# Fitting a nanobody to a helical patch on an F-box protein

How does a binder cover an oily surface while accommodating the charges beside it? That is the problem at this site on an F-box domain-containing protein from Rotaria sp. Silwood2. Its helices display isoleucine, leucine and alanine, whose side chains offer no hydrogen bonds, while a lysine, a glutamate and glutamines lie nearby.

The target sequence: MNSLESLHISDTPSDILIPVLIKLAGLPRLFSLSICTFKTFKHLHEIYQLILALPNLKSSKISGYSNKSLIQLPMATNEQRSTIEYFSTDHHLTLKQLVAFLSYTPQLRRLYHAHTDLDTNFCGKF

The starting nanobody: QVQLQESGGGLVQAGGSLRLSCTVSGRIAGNFGLGWFRQAAGKGREFVAAMNKSGSETYHTDSVKGRFTISKDSAKNTMYLQMNSLKPEDTAVYYCAHVAILGGYITVDSVANWGQGTQVTVSS

Backbone model:
């Protein structure tokens, strides 16, 4: 449990996913987190904020169907800086949203942004 | 991992005061803070008070508002709960907690991890 380094979560509704992400903040060695769902994300703002707040996380991916998902991130404060070095998403990010995301990720080395209109099967490919 | 250790519990008469302490180690990330929950005998844990990482924003449940004050001493890595005007209904085990602060209600589902608890008993 304290030695868990990598986790993949699939097909979990947002109201269950949020408490799970909160519990992951207690894990000292979680370096990689992948989240994938076929369902429209509710509370995507909170989910992104929680991923960005996980300690020691180096690599993260979030993907899935997001036909109407909107990410509303404020610019980061000094207290909100993430350790993430690698991030992948298939959600559409506007330029303003991308600038805001980058303010959280001063250690980012790679960003993969695969824009899709409909994504019916990416969750099963791990 | 954030580690939490409570102290300062004890027996006190109704109307009295008590100050709980929580010593904190480890890094608290943004959107997280520290808080206090309590559990009366035979009941679930309930939110009492919390603060964001910097201590600039504090939150209290209605039943303790005006009586309990959450604060911190950053030099000592210690959070406090000053409890005044104590009532027998405040009798519980009090837990320090590492909590997510996301703009909604703070519940047990907001807690990443817990301290071991300290007993507070208020006699009438």
């Amino acid at each position: 449990m304290n030695s868990l380094e990598s986790l993949h979560i699939s097909d979990t509704p947002s109201d269950i996913l949020i408490p799970v992400l909160i519990k992951l903040a207690g894990l000292p060695r979680l370096f990689s987190l992948s989240i994938c769902t076929f369902k429209t994300f509710k509370h995507l703002h909170e989910i992104y904020q929680l991923i960005l707040a996980l300690p020691n996380l180096k690599s993260s991916k979030i993907s899935g169907y997001s036909n109407k998902s909107l990410i509303q991130l404020p610019m980061a404060t000094n207290e909100q800086r993430s350790t993430i070095e690698y991030f992948s998403t298939d959600h559409h990010l506007t330029l303003k949203q991308l600038v805001a995301f980058l303010s959280y990720t001063p250690q980012l080395r790679r960003l993969y942004h695969a824009h899709t209109d409909l994504d019916t099967n990416f969750c099963g490919k791990f | 991992q954030v580690q939490l250790q409570e102290s300062g519990g004890g027996l006190v008469q109704a109307g009295g005061s008590l100050r709980l302490s929580c010593t904190v180690s480890g890094r608290i990330a943004g959107n997280f803070g520290l808080g206090w929950f309590r559990q009366a005998a035979g009941k679930g844990r309930e939110f009492v008070a919390a603060m964001n990482k910097s201590g600039s924003e504090t939150y209290h449940t209605d039943s303790v508002k005006g009586r309990f004050t959450i604060s911190k001493d950053s030099a000592k890595n210690t959070m406090y709960l000053q409890m005044n005007s104590l009532k027998p209904e405040d009798t519980a085990v009090y837990y320090c907690a590492h909590v997510a602060i996301l703009g909604g209600y703070i519940t047990v589902d907001s807690v990443a991890n817990w301290g071991q608890g300290t007993q507070v008993t208020v006699s009438s």

Every structure and every shift in binding here comes from computation, with no measurement to confirm it. Numbering is sequential along each chain, not by an antibody scheme. Each mutant is built on the running best, initially the starting nanobody, and the substitutions fall in its binding loops, CDR1, CDR2 and CDR3.

1. Lysine 53 to arginine changes a CDR2 residue that rests against target Glu79. The predicted verdict is essentially unchanged binding, so the starting design stays. Arginine keeps the contact and hydrogen-bonds to the glutamate's backbone, but one long, positive side chain seems about as useful as the other.

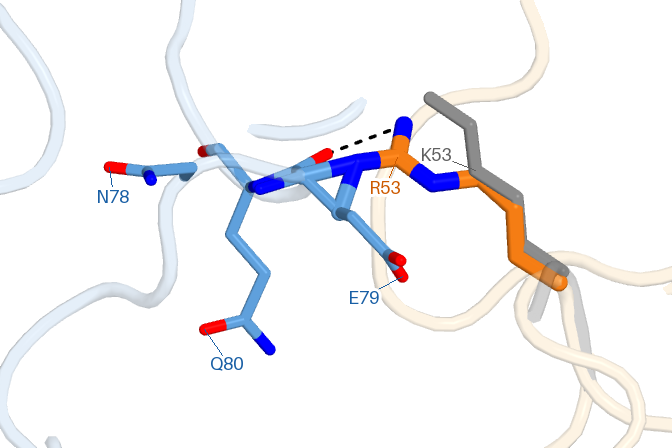
Lysine 53 to arginine beside target Glu79, with the old side chain gray, the new one orange and target residues blue. These views use one predicted model apiece and draw its polar contacts as dashes; the text goes by what most predictions agree on, which may be fewer bonds.

2. Serine 54 to arginine alters the next CDR2 residue, which only grazes target Glu79. Looking at this substitution, the computed binding verdict is neutral, and it is not kept. Arginine lies more fully against the glutamate, perhaps too exposed to water to gain much.

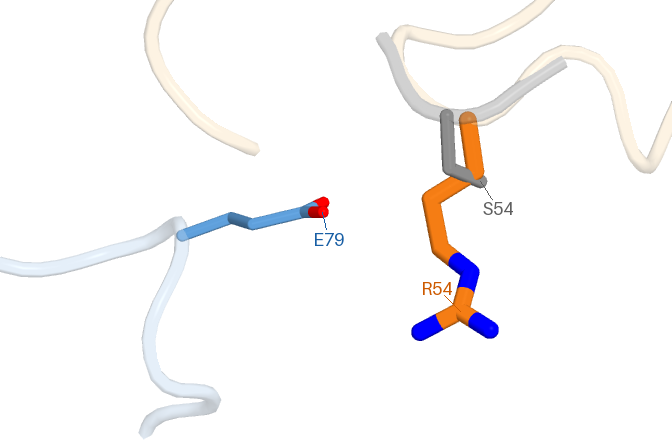
Serine 54 to arginine near target Glu79.

3. Valine 111 to isoleucine enlarges a CDR3 residue that makes a backbone hydrogen bond to target Lys23. The predicted consequence for complex formation is a large loss. No reliable bound structure emerges, though one extra carbon might be enough to push that backbone out of position.

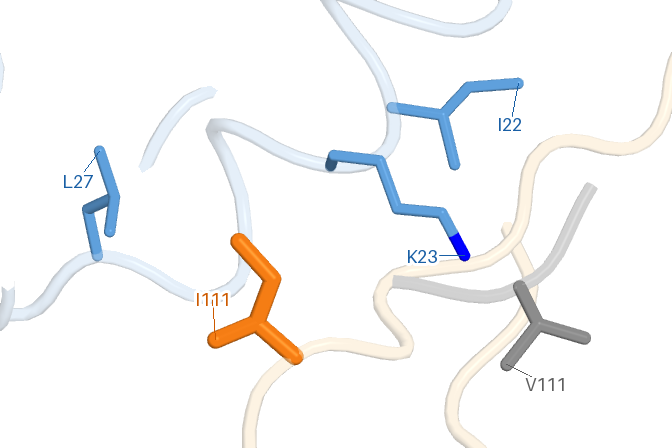
Valine 111 to isoleucine, overlaid on the earlier pose, with target Ile22, Lys23 and Leu27.

4. Alanine 29 to phenylalanine puts a ring where CDR1 touches target Ala53. The modelled verdict is about the same binding, and alanine stays. The ring adds target Pro55, but nanobody Asn31 loses target Gln49 and nanobody Ala112 loses target Ala25, which may cancel the gain.

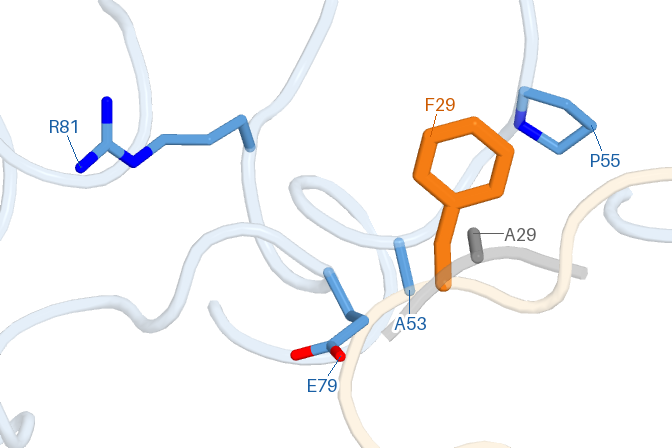
Alanine 29 to phenylalanine near target Ala53 and Pro55.

5. Alanine 112 to lysine replaces a CDR3 methyl group nestled against target Ile22 and Ala25. Here the predicted binding verdict is strongly unfavorable. The mutant cannot be placed with confidence, plausibly because a long, charged chain fits poorly on this nonpolar spot.

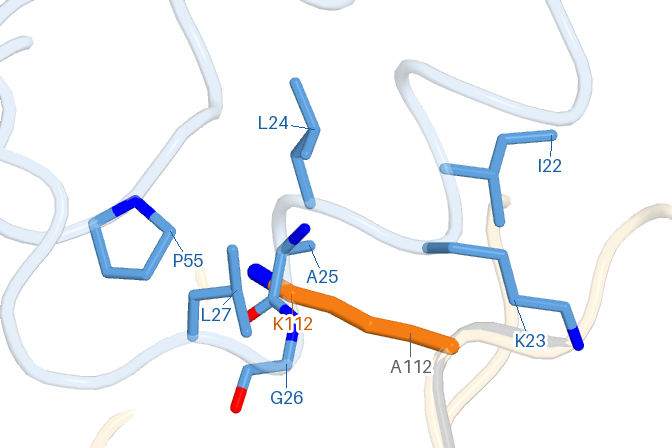
Alanine 112 to lysine, overlaid on the earlier pose, with target Ile22 and Ala25.

6. Phenylalanine 32 to tyrosine comes with serine 54 to aspartate. The CDR1 phenylalanine contacts target Ile22, Ala25, Leu50 and Ala53, while the serine skims target Glu79. The computed consequence for binding is a loss, with no dependable pose. Burying a hydroxyl or bringing two negative charges together could each be responsible.

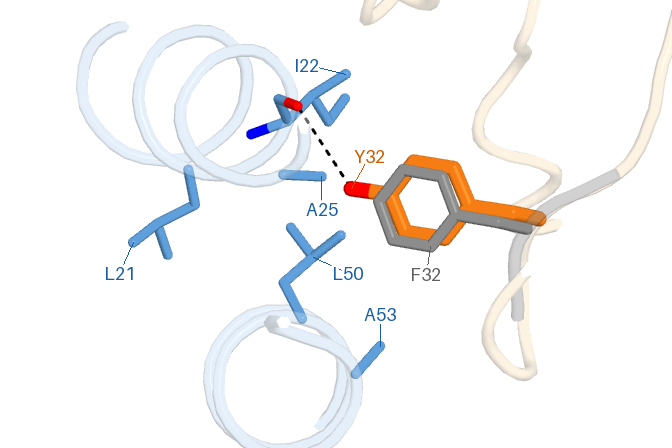
Phenylalanine 32 to tyrosine among target Ile22, Ala25, Leu50 and Ala53.

7. Phenylalanine 32 to leucine removes the ring from that same patch but keeps a hydrophobic side chain. The predicted verdict is greatly reduced binding. No convincing complex appears, suggesting that oiliness is insufficient without the ring's size and flat shape.

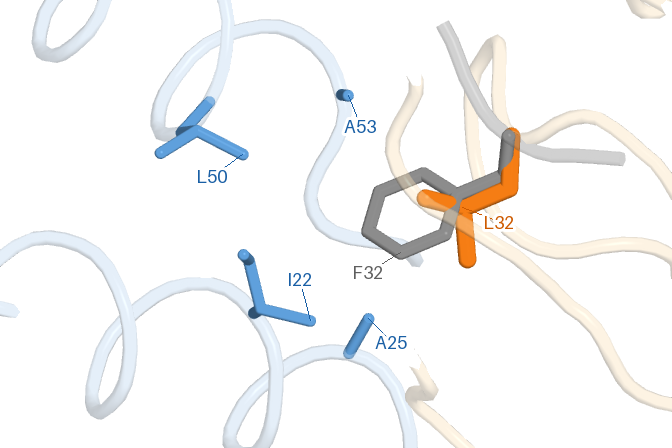
Phenylalanine 32 to leucine facing target Ile22, Ala25, Leu50 and Ala53.

8. Glycine 30 to asparagine adds a side chain where CDR1 brushes target Ala53, Glu79 and Gln80. Looking at this mutant, the modelled binding verdict is neutral, so glycine remains. Asparagine meets Ala53 and Gln80 and hydrogen-bonds to the latter's backbone. Nanobody Ala29, Asn31 and Lys53 lose contacts, apparently an even trade.

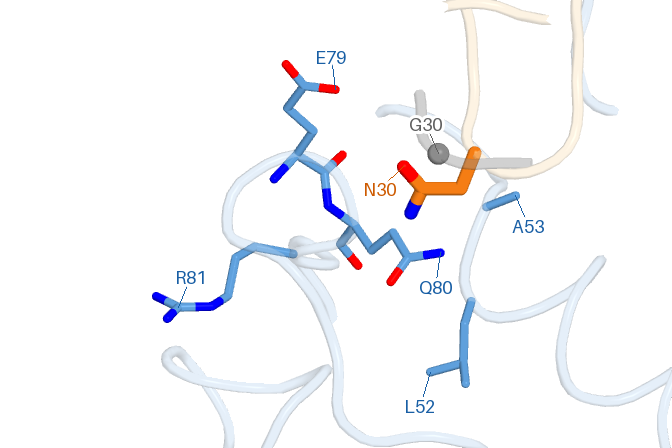
Glycine 30 to asparagine near target Ala53, Glu79 and Gln80.

9. Phenylalanine 32 to arginine brings a charge to the position covering target Ile22, Ala25, Leu50 and Ala53. The expected consequence for complex formation is a severe loss. The pose is uncertain, and these hydrocarbon side chains probably offer arginine nothing to replace the water it must shed.

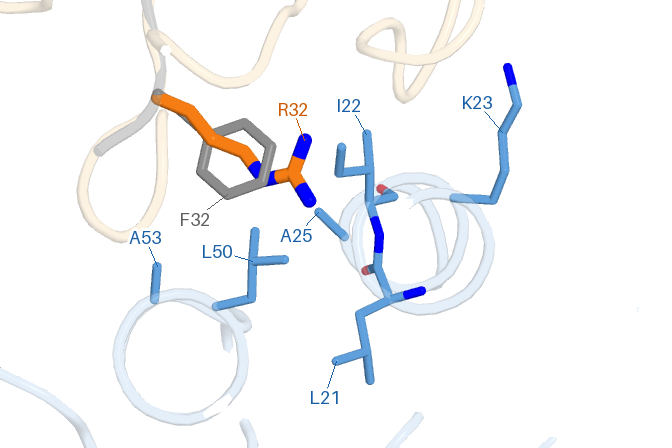
Phenylalanine 32 to arginine, overlaid on the earlier pose, with target Ile22, Ala25 and Leu50.

10. Serine 110 to alanine and alanine 112 to glycine both trim CDR3. The serine scarcely reaches target Ile22, whereas the original alanine sits against Ile22 and Ala25. The computed verdict on the pair is much weaker binding, without a trustworthy structure. Lost packing or a looser loop could explain it, but neither substitution is tested alone.

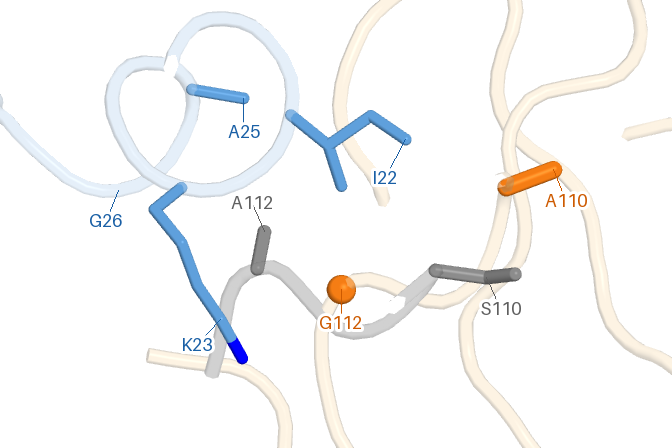
Serine 110 to alanine and alanine 112 to glycine near target Ile22 and Ala25.

11. Glycine 30 to tryptophan and phenylalanine 32 to threonine redistribute bulk in CDR1. The glycine lightly touches target Ala53, Glu79 and Gln80, and the phenylalanine covers the nonpolar patch. The predicted binding verdict is very unfavorable, with no clear pose. Given the other position 32 mutants, losing phenylalanine may suffice, though tryptophan could contribute.

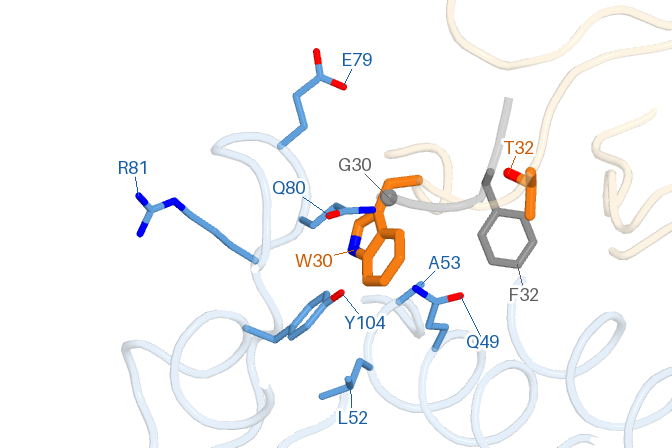
Glycine 30 to tryptophan and phenylalanine 32 to threonine near target Gln49, Ala53 and Gln80.

12. Valine 111 to alanine shrinks the CDR3 residue with the backbone hydrogen bond to target Lys23. The modelled consequence for binding is a large loss, and the complex is unresolved. Since isoleucine also fares badly, valine's exact shape may position the loop.

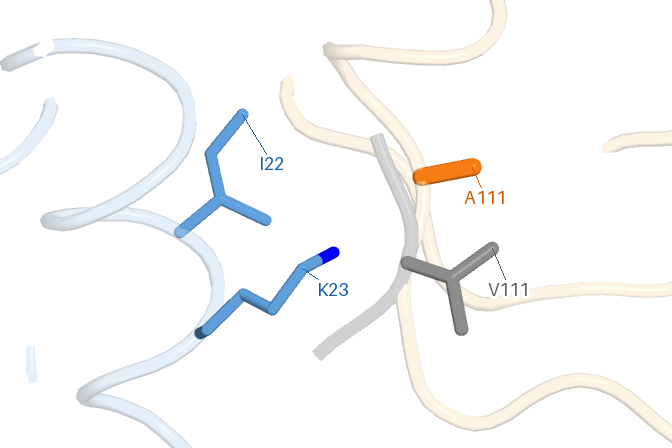
Valine 111 to alanine beside target Ile22 and Lys23.

13. Alanine 100 to methionine and aspartate 109 to methionine lengthen CDR3 residues that contact target Ile22 and Pro19, respectively. The predicted verdict is sharply reduced binding. No credible pose results, and crowding at either position is possible.

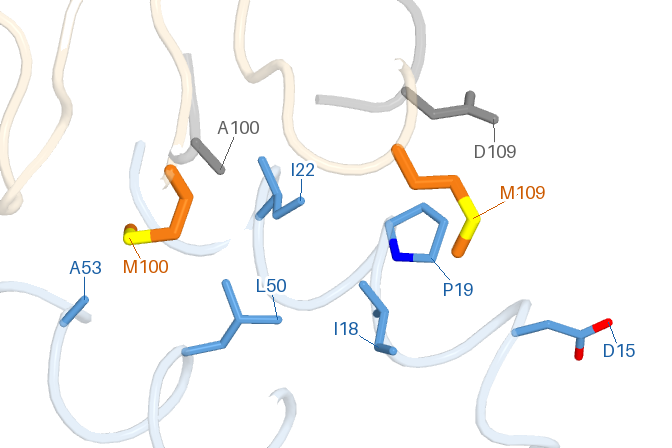
Alanine 100 and aspartate 109, each to methionine, near target Pro19 and Ile22.

14. Glycine 30 to lysine returns to the CDR1 position that skirts target Ala53, Glu79 and Gln80. Looking at this substitution, the computed binding verdict is strongly unfavorable, with no reliable placement. Asparagine is tolerated here, so length or charge is a likelier cause than simply losing glycine.

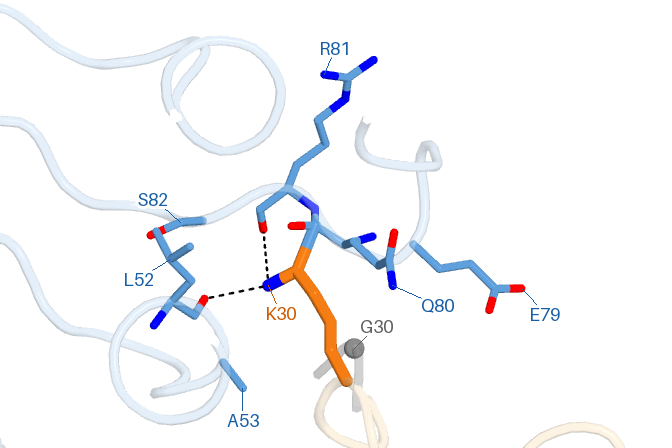
Glycine 30 to lysine near target Ala53, Glu79, Gln80 and Arg81.

15. Alanine 112 to serine adds a hydroxyl where CDR3 meets target Ile22 and Ala25. The predicted consequence for complex formation is a gain, and this becomes the running best. Serine keeps both contacts, while nanobody Lys53 gains a salt bridge with target Glu79 and nanobody Val108 a backbone hydrogen bond to target Lys23. Serine may be small enough to fit while subtly reseating the loops.

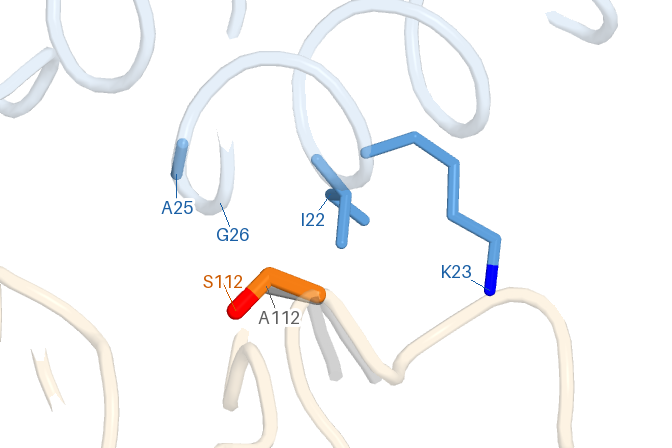
Alanine 112 to serine beside target Ile22, Lys23 and Ala25.

16. Alanine 29 to leucine extends a CDR1 residue that now only grazes target Ala53. The modelled verdict is improved binding, and leucine joins the running best. It settles against target Ala25 and Pro55, and nanobody Asp109 regains contact with target Pro19. Leucine may fill this space with less disruption than phenylalanine, although the two are tested in different backgrounds.

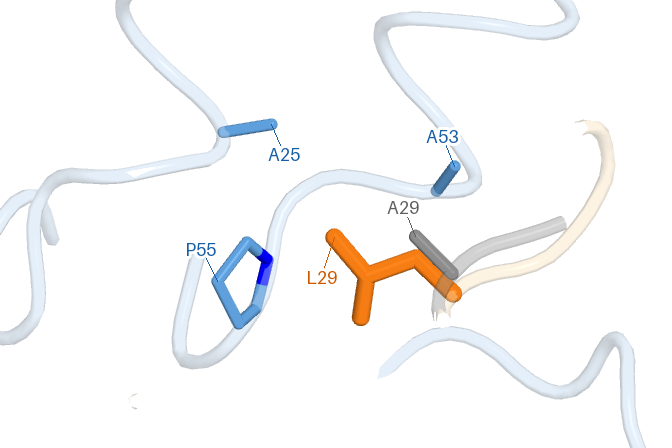
Alanine 29 to leucine among target Ala25, Ala53 and Pro55.

17. Glycine 30 to serine accompanies asparagine 31 to isoleucine in CDR1. The glycine brushes target Ala53 and Glu79, and the asparagine leans on target Gln49. For this pair, the predicted binding verdict is favorable, and both carry forward. Isoleucine contacts target Gln49 and Leu50, while serine only skims target Ala53 and Gln80. Nanobody Lys53 and Leu102 lose their packing against target Glu79 and Leu50, respectively. Isoleucine's added hydrophobic contact may outweigh that, but serine's share cannot be separated.

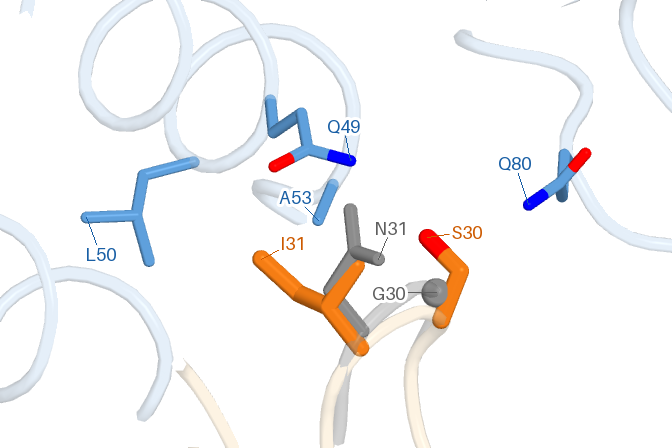
Glycine 30 to serine and asparagine 31 to isoleucine near target Gln49, Leu50 and Ala53.

18. Leucine 102 to lysine changes a CDR3 residue in faint contact with target Ile18, Ile22 and Leu50. The computed consequence for binding is a loss, so leucine stays. Lysine just reaches target Ile18, Ile22 and Glu46, probably leaving a charge near nonpolar surface without a salt bridge to compensate.

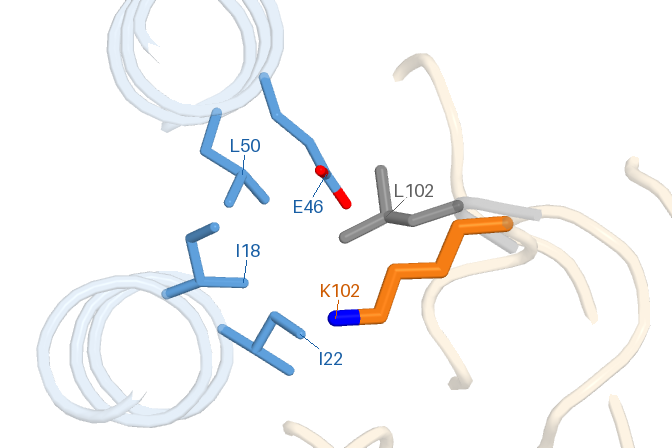
Leucine 102 to lysine near target Ile18, Ile22, Glu46 and Leu50.

The best design overall is mutant 17, which carries Leu29, Ser30, Ile31 and Ser112. It is predicted to bind far better than the start, with moderate confidence in the modelled interface.

Its sequence: QVQLQESGGGLVQAGGSLRLSCTVSGRILSIFGLGWFRQAAGKGREFVAAMNKSGSETYHTDSVKGRFTISKDSAKNTMYLQMNSLKPEDTAVYYCAHVAILGGYITVDSVSNWGQGTQVTVSS

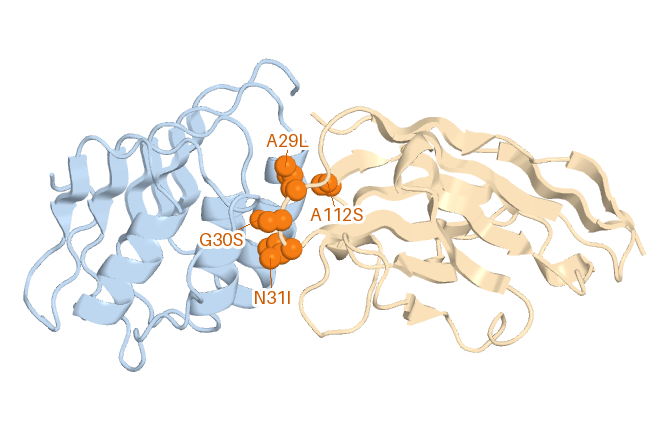
The final complex, with the target pale blue, the nanobody pale orange and side chains that differ from the start as orange spheres.

For this target, the predictions favor closely fitted hydrophobic side chains in CDR1. Nanobody Phe32 covers target Ile22, Ala25 and Leu50, supported by Leu29 against target Ala25 and Pro55 and by Ile31 against target Gln49 and Leu50. In CDR3, they favor a small serine at 112, valine at 111, and keeping Ala100, Leu102 and Asp109. Polar links complete the interface: backbone hydrogen bonds from nanobody Val108 and Val111 to target Lys23, and, at target Glu79, a salt bridge from nanobody Lys53 and a hydrogen bond from nanobody Arg27 to the glutamate's backbone. The predictions argue against replacing the nanobody's Phe32, resizing its Val111, or putting long, positive side chains at its positions 30, 32, 102 or 112.